Varying a minibinder against an Amycolatopsis BIG2 domain-containing protein

The target comes from a BIG2 domain-containing protein of Amycolatopsis: MNEPVRAATAELRVTYGQFLVRDYDSWVSEDLSPATSNGLVAADSSGAVILTGINTGRVNVTVELLDSAPGSVDLDDWDEVVEVSVDSEDGELIACGLEDSPLEFPFLSHAGPRPYRLRVHARGRDTAPHLNRFDPVEDYKISVWPAPEATETVYKQSDKYGQQVRARRTRP

The starting minibinder, our first template, is: MSELGKKILEVFKKAAKEVAKKLKTEDEVEVLLYETFADLYFVYQRPTGTSKKDRKEKKKELEEVFKEIEKEVKKVAAAN

The two are predicted to dock like this:
């Protein structure tokens, strides 16, 4: 069993249907598109954008920091699970809203400045899609471990929100 | 506060107050504030090539600007 080095759960602000993972004083690339290949997360070396069902409000986010890749994937409790890579140039990787946030989570970059793998789990995005909810109805878990950069891996895609995002991207 | 920061504050404050005059619910006010802060953050914090120290100082200035906007928006909304 792969036990996390540290874990934390907090509510996170969402605006424009998204929240971010990035270094504390850094920018996520303008070329990053929330509607890219998988319908949950878009990532490059600058960070990640995670799509939420709600437009504006709050969601529950759990971060769990690991030394290495988990031995298994927790699919039964989650609607969508996707794995991507980001780089933490400064070693100050955070999960935050668009407006930057107080440090409510530990730095996700617990092994210092280097590439990290993010396994992003989402649940409840179909509860209030495109609405504003300040009482959280969506849950996210982000498992983070140091690893070389790798292409995305999709483990599960079962919510309607993600299906609709993916369908819009593929239409002519 | 820099001259650019003062101009950004005035533009965002004026726009946010005009929208706030039309809002009827607390949730609508919170949406306005969330979106305003996100927009202000992108406009004010995006310059590339600045040092980590300078970005942290700009972030602190931005937080003060947002608190002023929040205060004025809530005041306008309460008068509705």
């Amino acid at each position: 069993m792969n036990e996390p080095v540290r874990a934390a759960t907090a509510e996170l602000r969402v605006t424009y249907g998204q929240f971010l993972v990035r270094d504390y004083d850094s920018w996520v690339s303008e070329d990053l598109s929330p509607a890219t290949s998988n319908g949950l997360v878009a990532a490059d070396s600058s960070g990640a954008v995670i799509l939420t069902g709600i437009n504006t409000g709050r969601v529950n986010v759990t971060v769990e920091l690991l030394d290495s890749a988990p031995g298994s994937v927790d699919l039964d409790d989650w609607d969508e699970v996707v794995e991507v890579s980001v780089d933490s140039e400064d070693g100050e990787l955070i999960a935050c809203g668009l407006e930057d946030s107080p440090l409510e989570f530990p730095f996700l970059s617990h092994a210092g400045p280097r590439p990290y793998r993010l396994r992003v789990h989402a649940r409840g995005r179909d509860t209030a899609p495109h609405l504003n909810r300040f009482d959280p109805v969506e849950d996210y878990k982000i498992s983070v471990w140091p690893a070389p950069e790798a292409t995305e891996t999709v483990y599960k895609q079962s919510d309607k929100y993600g299906q609709q995002v993916r369908a819009r991207r593929t239409r002519p | 506060m820099s001259e650019l920061g003062k101009k950004i504050l005035e533009v965002f404050k004026k726009a946010a107050k005009e929208v706030a005059k039309k809002l009827k619910t607390e949730d609508e006010v919170e949406v306005l504030l969330y979106e305003t802060f996100a927009d202000l953050y992108f406009v004010y914090q995006r310059p590339t090539g600045t040092s980590k120290k300078d970005r942290k100082e700009k972030k602190k200035e931005l937080e003060e600007v947002f608190k002023e906007i929040e205060k004025e928006v809530k005041k306008v909304a309460a008068a509705n």

All structures and outcomes here are computed predictions, and none has been checked by experiment.

The first candidate is D39F/Q45L/K56R. The binder's Asp39 hydrogen-bonds to target Tyr16, Gln45 rests against target Trp27, and Lys56 grazes target Tyr24 and Asp25. This variant binds better than the template: agree or disagree? Disagree; it is predicted to bind worse. No reliable pose emerges, but phenylalanine cannot make aspartate's hydrogen bond, which may contribute.

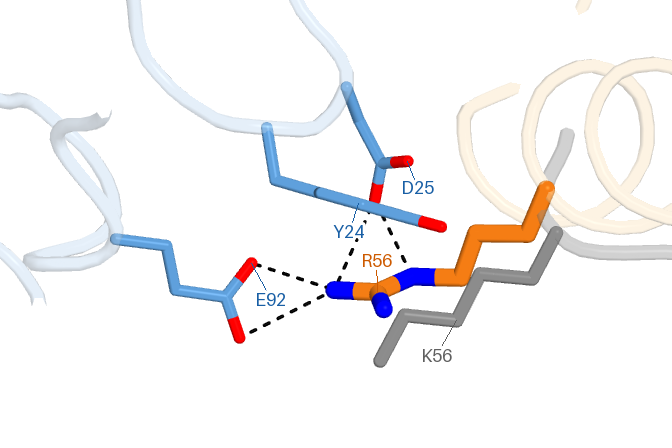
K56R near target Tyr24, Asp25 and Glu92, with the old side chain gray, the new one orange and target residues blue. The close-ups each come from a single predicted structure, whose polar contacts are dashed; a bond that most other predictions lack is treated as absent in the text.

In Q45K/R46E/R55K, binder Gln45 and Arg55 start out touching target Trp27, and Arg46 forms a salt bridge with target Glu30. How does the candidate compare with the template? Its predicted binding is weaker, and its placement is uncertain. Reversing the charge at 46 may set two acids against each other.

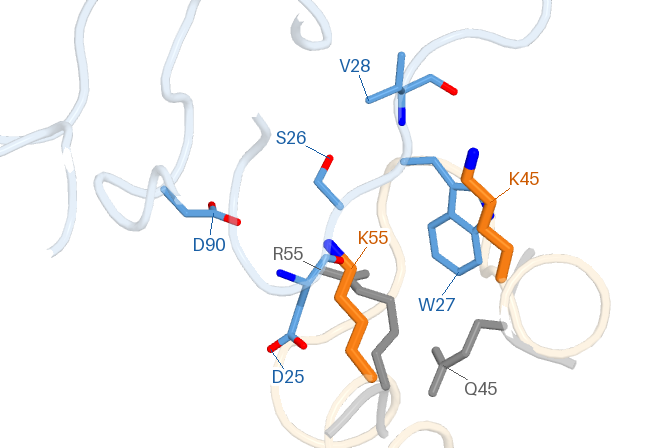
Q45K/R55K overlaid on the template's pose, near target Asp25 and Trp27.

On binder helix 2, Asp27 lies against target Phe134, and Glu35 against target Thr15 and Tyr16. How does D27L/E35Q rate? Beneficial, by prediction, and it becomes the template. Both positions keep their neighbours, while Gln35 adds hydrogen bonds to target Asn55 and Thr56. An amide can donate hydrogen bonds where a carboxylate cannot, which may suit this loop, though the paired substitutions leave the credit open.

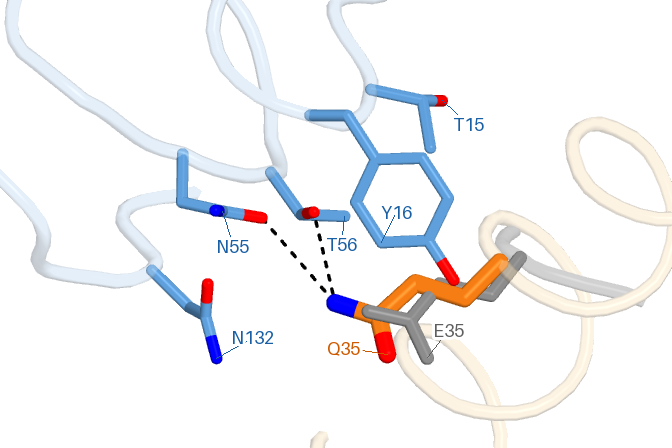
E35Q among target Thr15, Tyr16, Asn55 and Thr56.

Binder Phe37 contacts target Leu98 and Glu99, Lys56 pairs with target Asp25, and Lys59 sits near the similarly charged target Arg22. Is the binder worse after F37L/K56M/K59A? Yes, far worse in prediction, with no dependable pose. Losing the salt bridge and aromatic packing may outweigh any relief from repulsion.

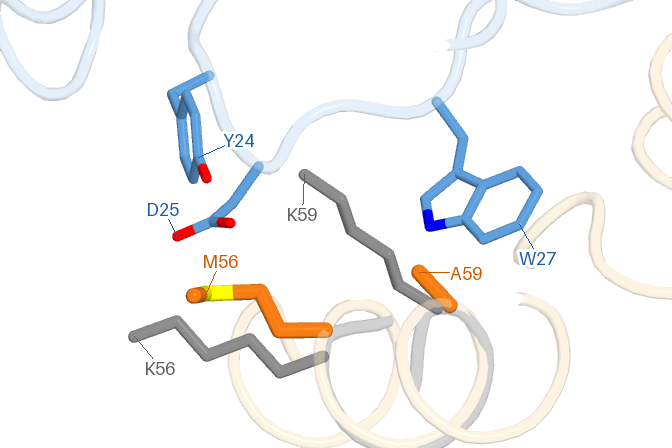
K56M/K59A overlaid on the template's pose, near target Tyr24 and Asp25.

F37N/D39V/K56H replaces the same Phe37 and Lys56, plus Asp39, the partner of target Tyr16. Does it improve affinity? No, expected affinity is much poorer. The new contacts are uncertain, but valine offers no side-chain hydrogen bond, and mostly neutral histidine is probably a weak partner for target Asp25.

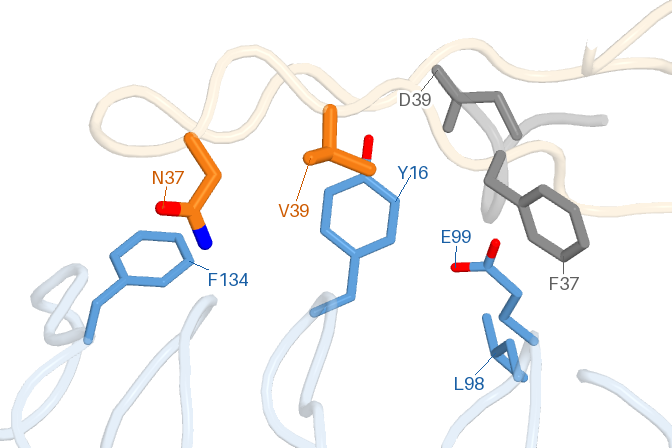
F37N/D39V overlaid on the template's pose, near target Tyr16, Leu98 and Glu99.

Binder Gln45 now touches target Trp27, Ser29 and Glu30, and hydrogen-bonds to the target backbone at Val28 and Glu30. Q45G makes a better binder: agree or disagree? Disagree; modelled binding is far worse, without a settled pose. Glycine removes the side chain and tends to destabilize helices, and either effect could be responsible.

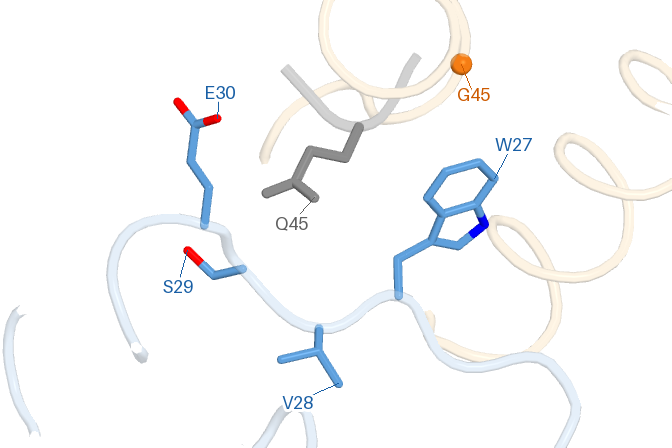
Q45G overlaid on the template's pose, beside target Trp27 through Glu30.

Binder Tyr41 lies against target Trp27 and Leu98 and bonds to the backbone of target Val28, while Lys52 pairs with target Asp90. Following Y41V/K52I, how does binding compare? It is predicted to be far weaker. No clear pose results, plausibly because these aliphatic side chains supply neither the ring nor the polar links.

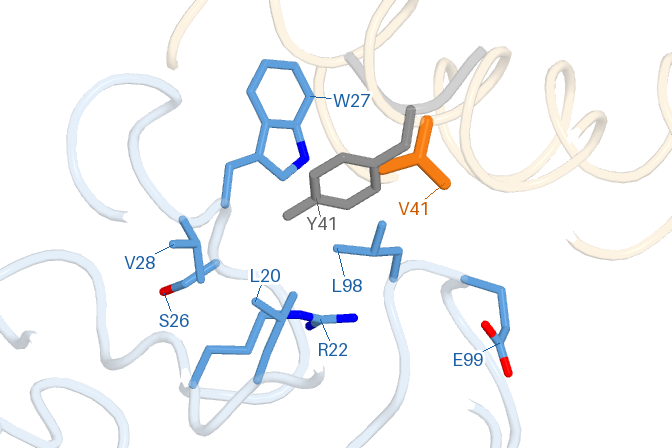
Y41V near target Trp27, Val28 and Leu98.

F37K/K56R/K59N alters the binder's contact with target Leu98 and Glu99, its salt bridge to target Asp25, and its lysine near target Arg22. How does it rate? Helpful, as computed, and it is the new template. Lys37 touches target Glu99, despite nearing the positive target Arg13, Arg56 keeps the bridge, and Asn59 brushes target Asp25 and Asp100. Binder Tyr34 also gains a hydrogen bond to target Arg58. Removing repulsion at 59 while preserving the bridge may help, but no substitution is isolated.

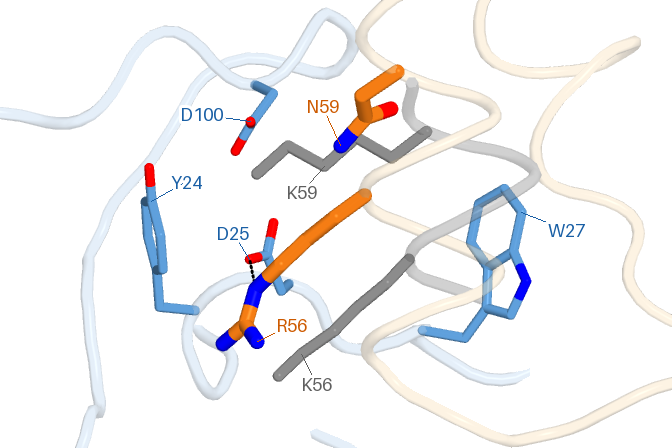
K56R/K59N near target Tyr24, Asp25 and Asp100.

Binder Leu27 touches target Phe134, Arg55 leans on target Trp27, and Tyr34 nestles among target Arg13, Thr56, Gly57, Arg58 and Phe134. Is the binder worse after L27I/Y34V/R55S? Yes, predicted binding falls steeply, and the pose is unresolved. Shortening two large side chains probably strips packing from both ends of the interface.

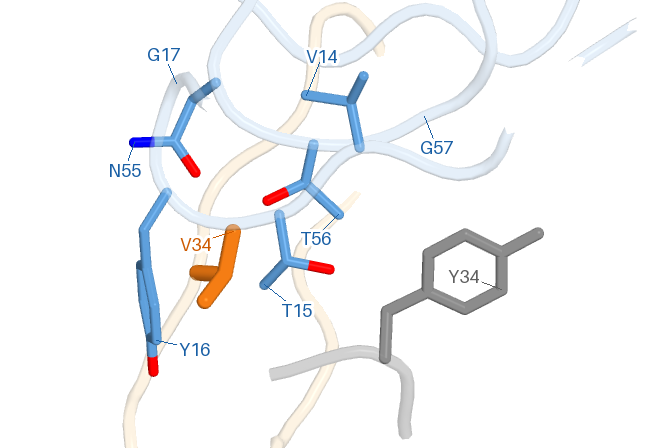
Y34V overlaid on the template's pose, near target Thr15, Thr56 and Gly57.

L27F/Q35M/R56A changes the binder's contact with target Phe134, the glutamine bonded to target Asn55 and Thr56, and the arginine paired with target Asp25. Does affinity improve? No, computed affinity is far lower. Without a trustworthy pose, the lost hydrogen bonds and salt bridge are only suspects.

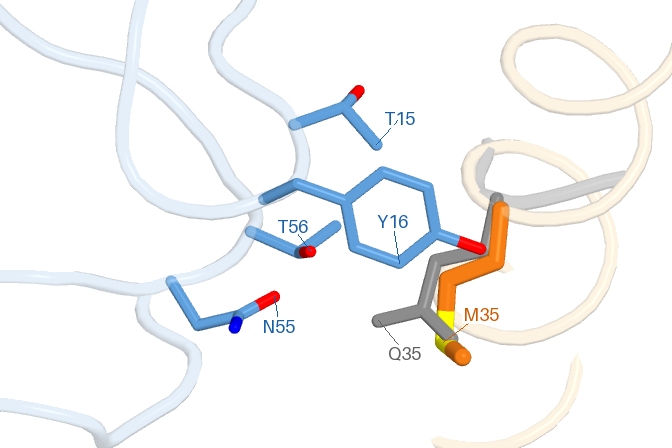
Q35M overlaid on the template's pose, near target Asn55 and Thr56.

Q35M alone replaces just that glutamine, which also touches target Thr15 and Tyr16. This candidate beats the template: agree or disagree? Disagree; it is expected to bind far worse. Met35 still touches both residues, but the hydrogen bonds to target Asn55 and Thr56 disappear, and binder Lys52 loses its bridge to target Glu92. Since methionine is similar in size, the amide's chemistry seems to be what matters.

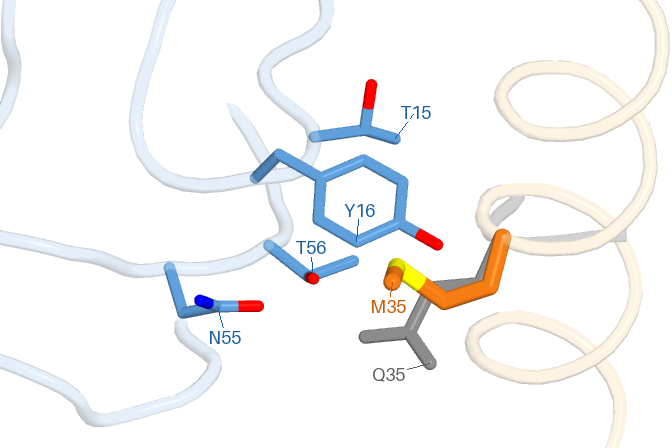
Q35M among target Thr15, Tyr16, Asn55 and Thr56.

Binder Leu27 meets target Phe134, Ala38 tucks against target Thr15 and Tyr16, and Gln45 meets target Trp27. How does L27P/A38S/Q45Y compare with the template? Modelled binding is much worse, with no credible placement. Proline may disturb helix 2, and the added hydroxyl or ring may fit poorly.

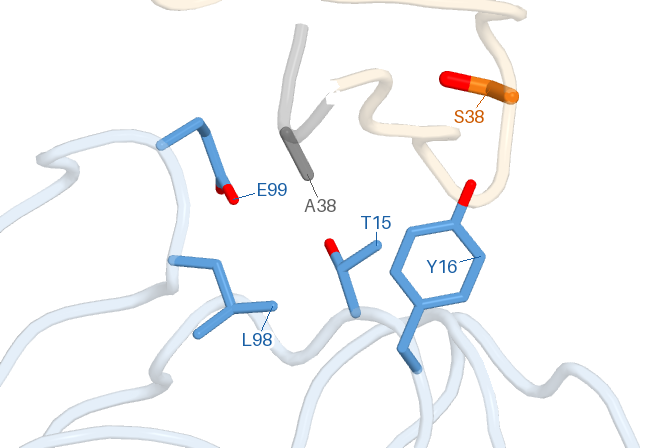
A38S overlaid on the template's pose, near target Thr15, Tyr16 and Leu98.

Binder Lys24 sits in a loop without lasting target contact, whereas Tyr34 fills the site beside target Arg13 and Thr56 and bonds to target Arg58. How does K24L/Y34S rate? Very harmful, the prediction says. Leu24 stays off the interface, and Ser34 hydrogen-bonds to target Thr15 and Glu99. Those bonds apparently cannot replace the ring's broad packing, though the loop substitution could also contribute.

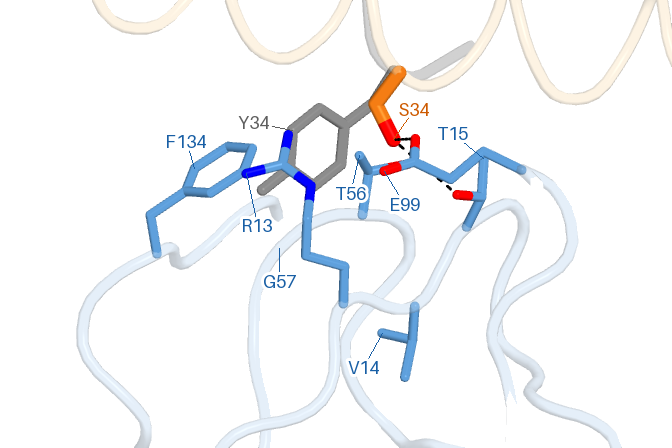
Y34S near target Arg13, Thr15, Thr56 and Glu99.

Binder Gln35 bonds to target Asn55 and Thr56, and Tyr41 now rests on target Glu99 and Asp100. Is the binder worse after Q35Y/Y41V? Yes, by a wide predicted margin. The pose is uncertain, but giving up both the amide at 35 and the ring at 41 is a likely cause.

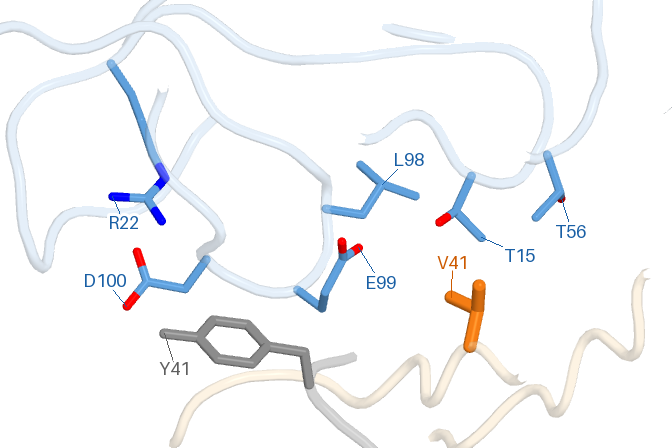
Y41V overlaid on the template's pose, near target Leu98, Glu99 and Asp100.

L27D restores the starting residue where binder Leu27 touches target Phe134. Does it give better affinity? Yes, predicted affinity rises, and this becomes the template. Asp27 touches the same ring, so the contacts do not explain the gain. One possibility is that a negative charge suits the beginning of helix 2.

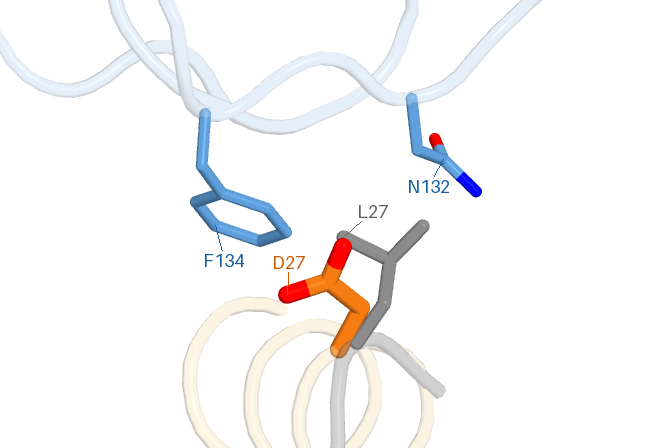
L27D beside target Asn132 and Phe134.

The binder's own Glu30 contacts target Phe134, its Arg46 only skims target Glu30, and its Asn59 hydrogen-bonds to target Asp25. E30I/R46I/N59Y binds better: agree or disagree? Disagree; computed binding is far worse, and no pose is convincing. More hydrophobic side chains may be ill suited to these polar margins of the interface.

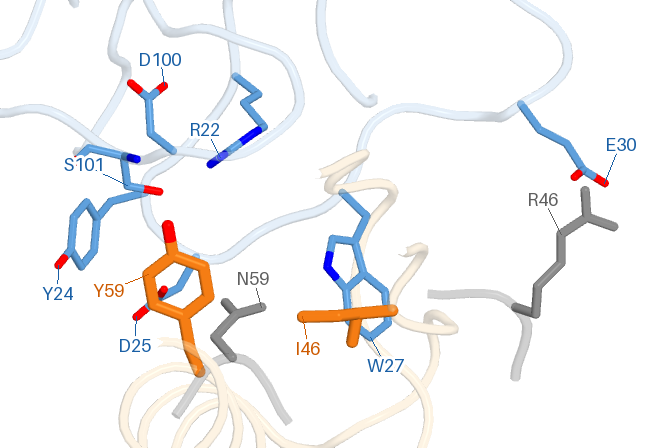
R46I/N59Y overlaid on the template's pose, near target Asp25 and Glu30.

D27N/E63Q turns two binder acids into amides: Asp27, against target Phe134, and Glu63, just within reach of target Glu99. How does binding compare? It is predicted to be worse. Asn27 keeps its contact, Gln63 grazes target Asp100, and binder Asn59 loses its hydrogen bond to target Asp25. That loss or either missing charge could be the reason.

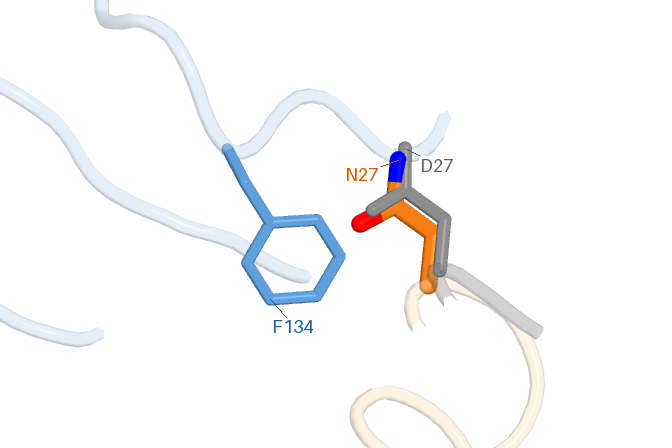
D27N beside target Phe134.

Binder Ala38 fits against target Thr15, Tyr16 and Leu98, while Arg56, on helix 3, pairs with target Asp25. How does A38V/R56P rate? Strongly harmful, as modelled. Val38 keeps its neighbours, but Pro56 loses touch with the target, and binder Tyr34 shifts away from target Gly57, Arg58 and Phe134. Proline probably disrupts helix 3, and valine's bulk may nudge helix 2.

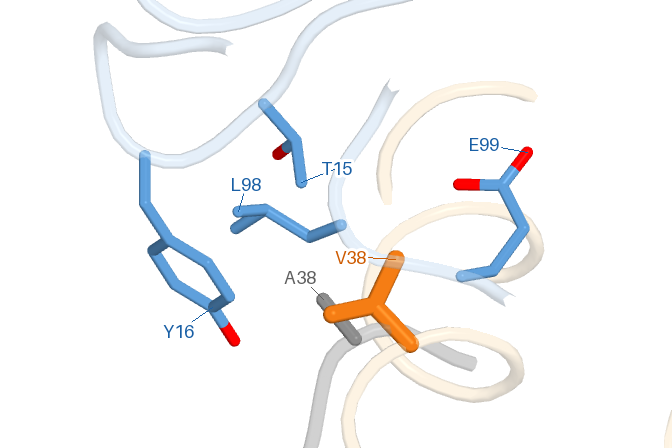
A38V among target Thr15, Tyr16 and Leu98.

The best design overall carries E35Q/F37K/K56R/K59N. It has a confidently modelled interface and is predicted to bind far better than the start: MSELGKKILEVFKKAAKEVAKKLKTEDEVEVLLYQTKADLYFVYQRPTGTSKKDRREKNKELEEVFKEIEKEVKKVAAAN

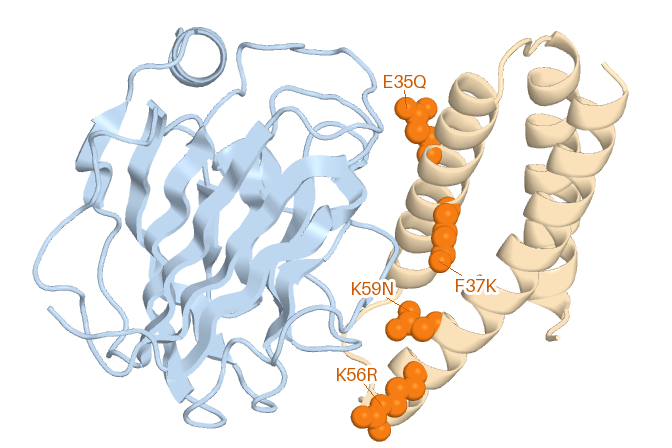
The whole final complex, with the target pale blue, the binder pale orange and side chains that differ from the start as orange spheres.

For this target, the predictions favor a binder whose helix 2 combines aromatic packing with well-placed polar groups. Single substitutions give the clearest evidence: glutamine over methionine at 35, bonding to target Asn55 and Thr56; glutamine over glycine at 45, against target Trp27; and aspartate over leucine at 27, beside target Phe134. Combined substitutions suggest, less firmly, keeping tyrosines at 34 and 41, a small alanine at 38, and Asp39 for its bond to target Tyr16.

On helix 3, they favor positive Lys52 and Arg56 facing the target's acidic Asp90, Glu92 and Asp25, with Arg55 along target Trp27 and a neutral, polar Asn59. They disfavor shrinking the tyrosines, trading hydrogen bonds or salt bridges for hydrophobic side chains, and putting glycine or proline into the contacting helices.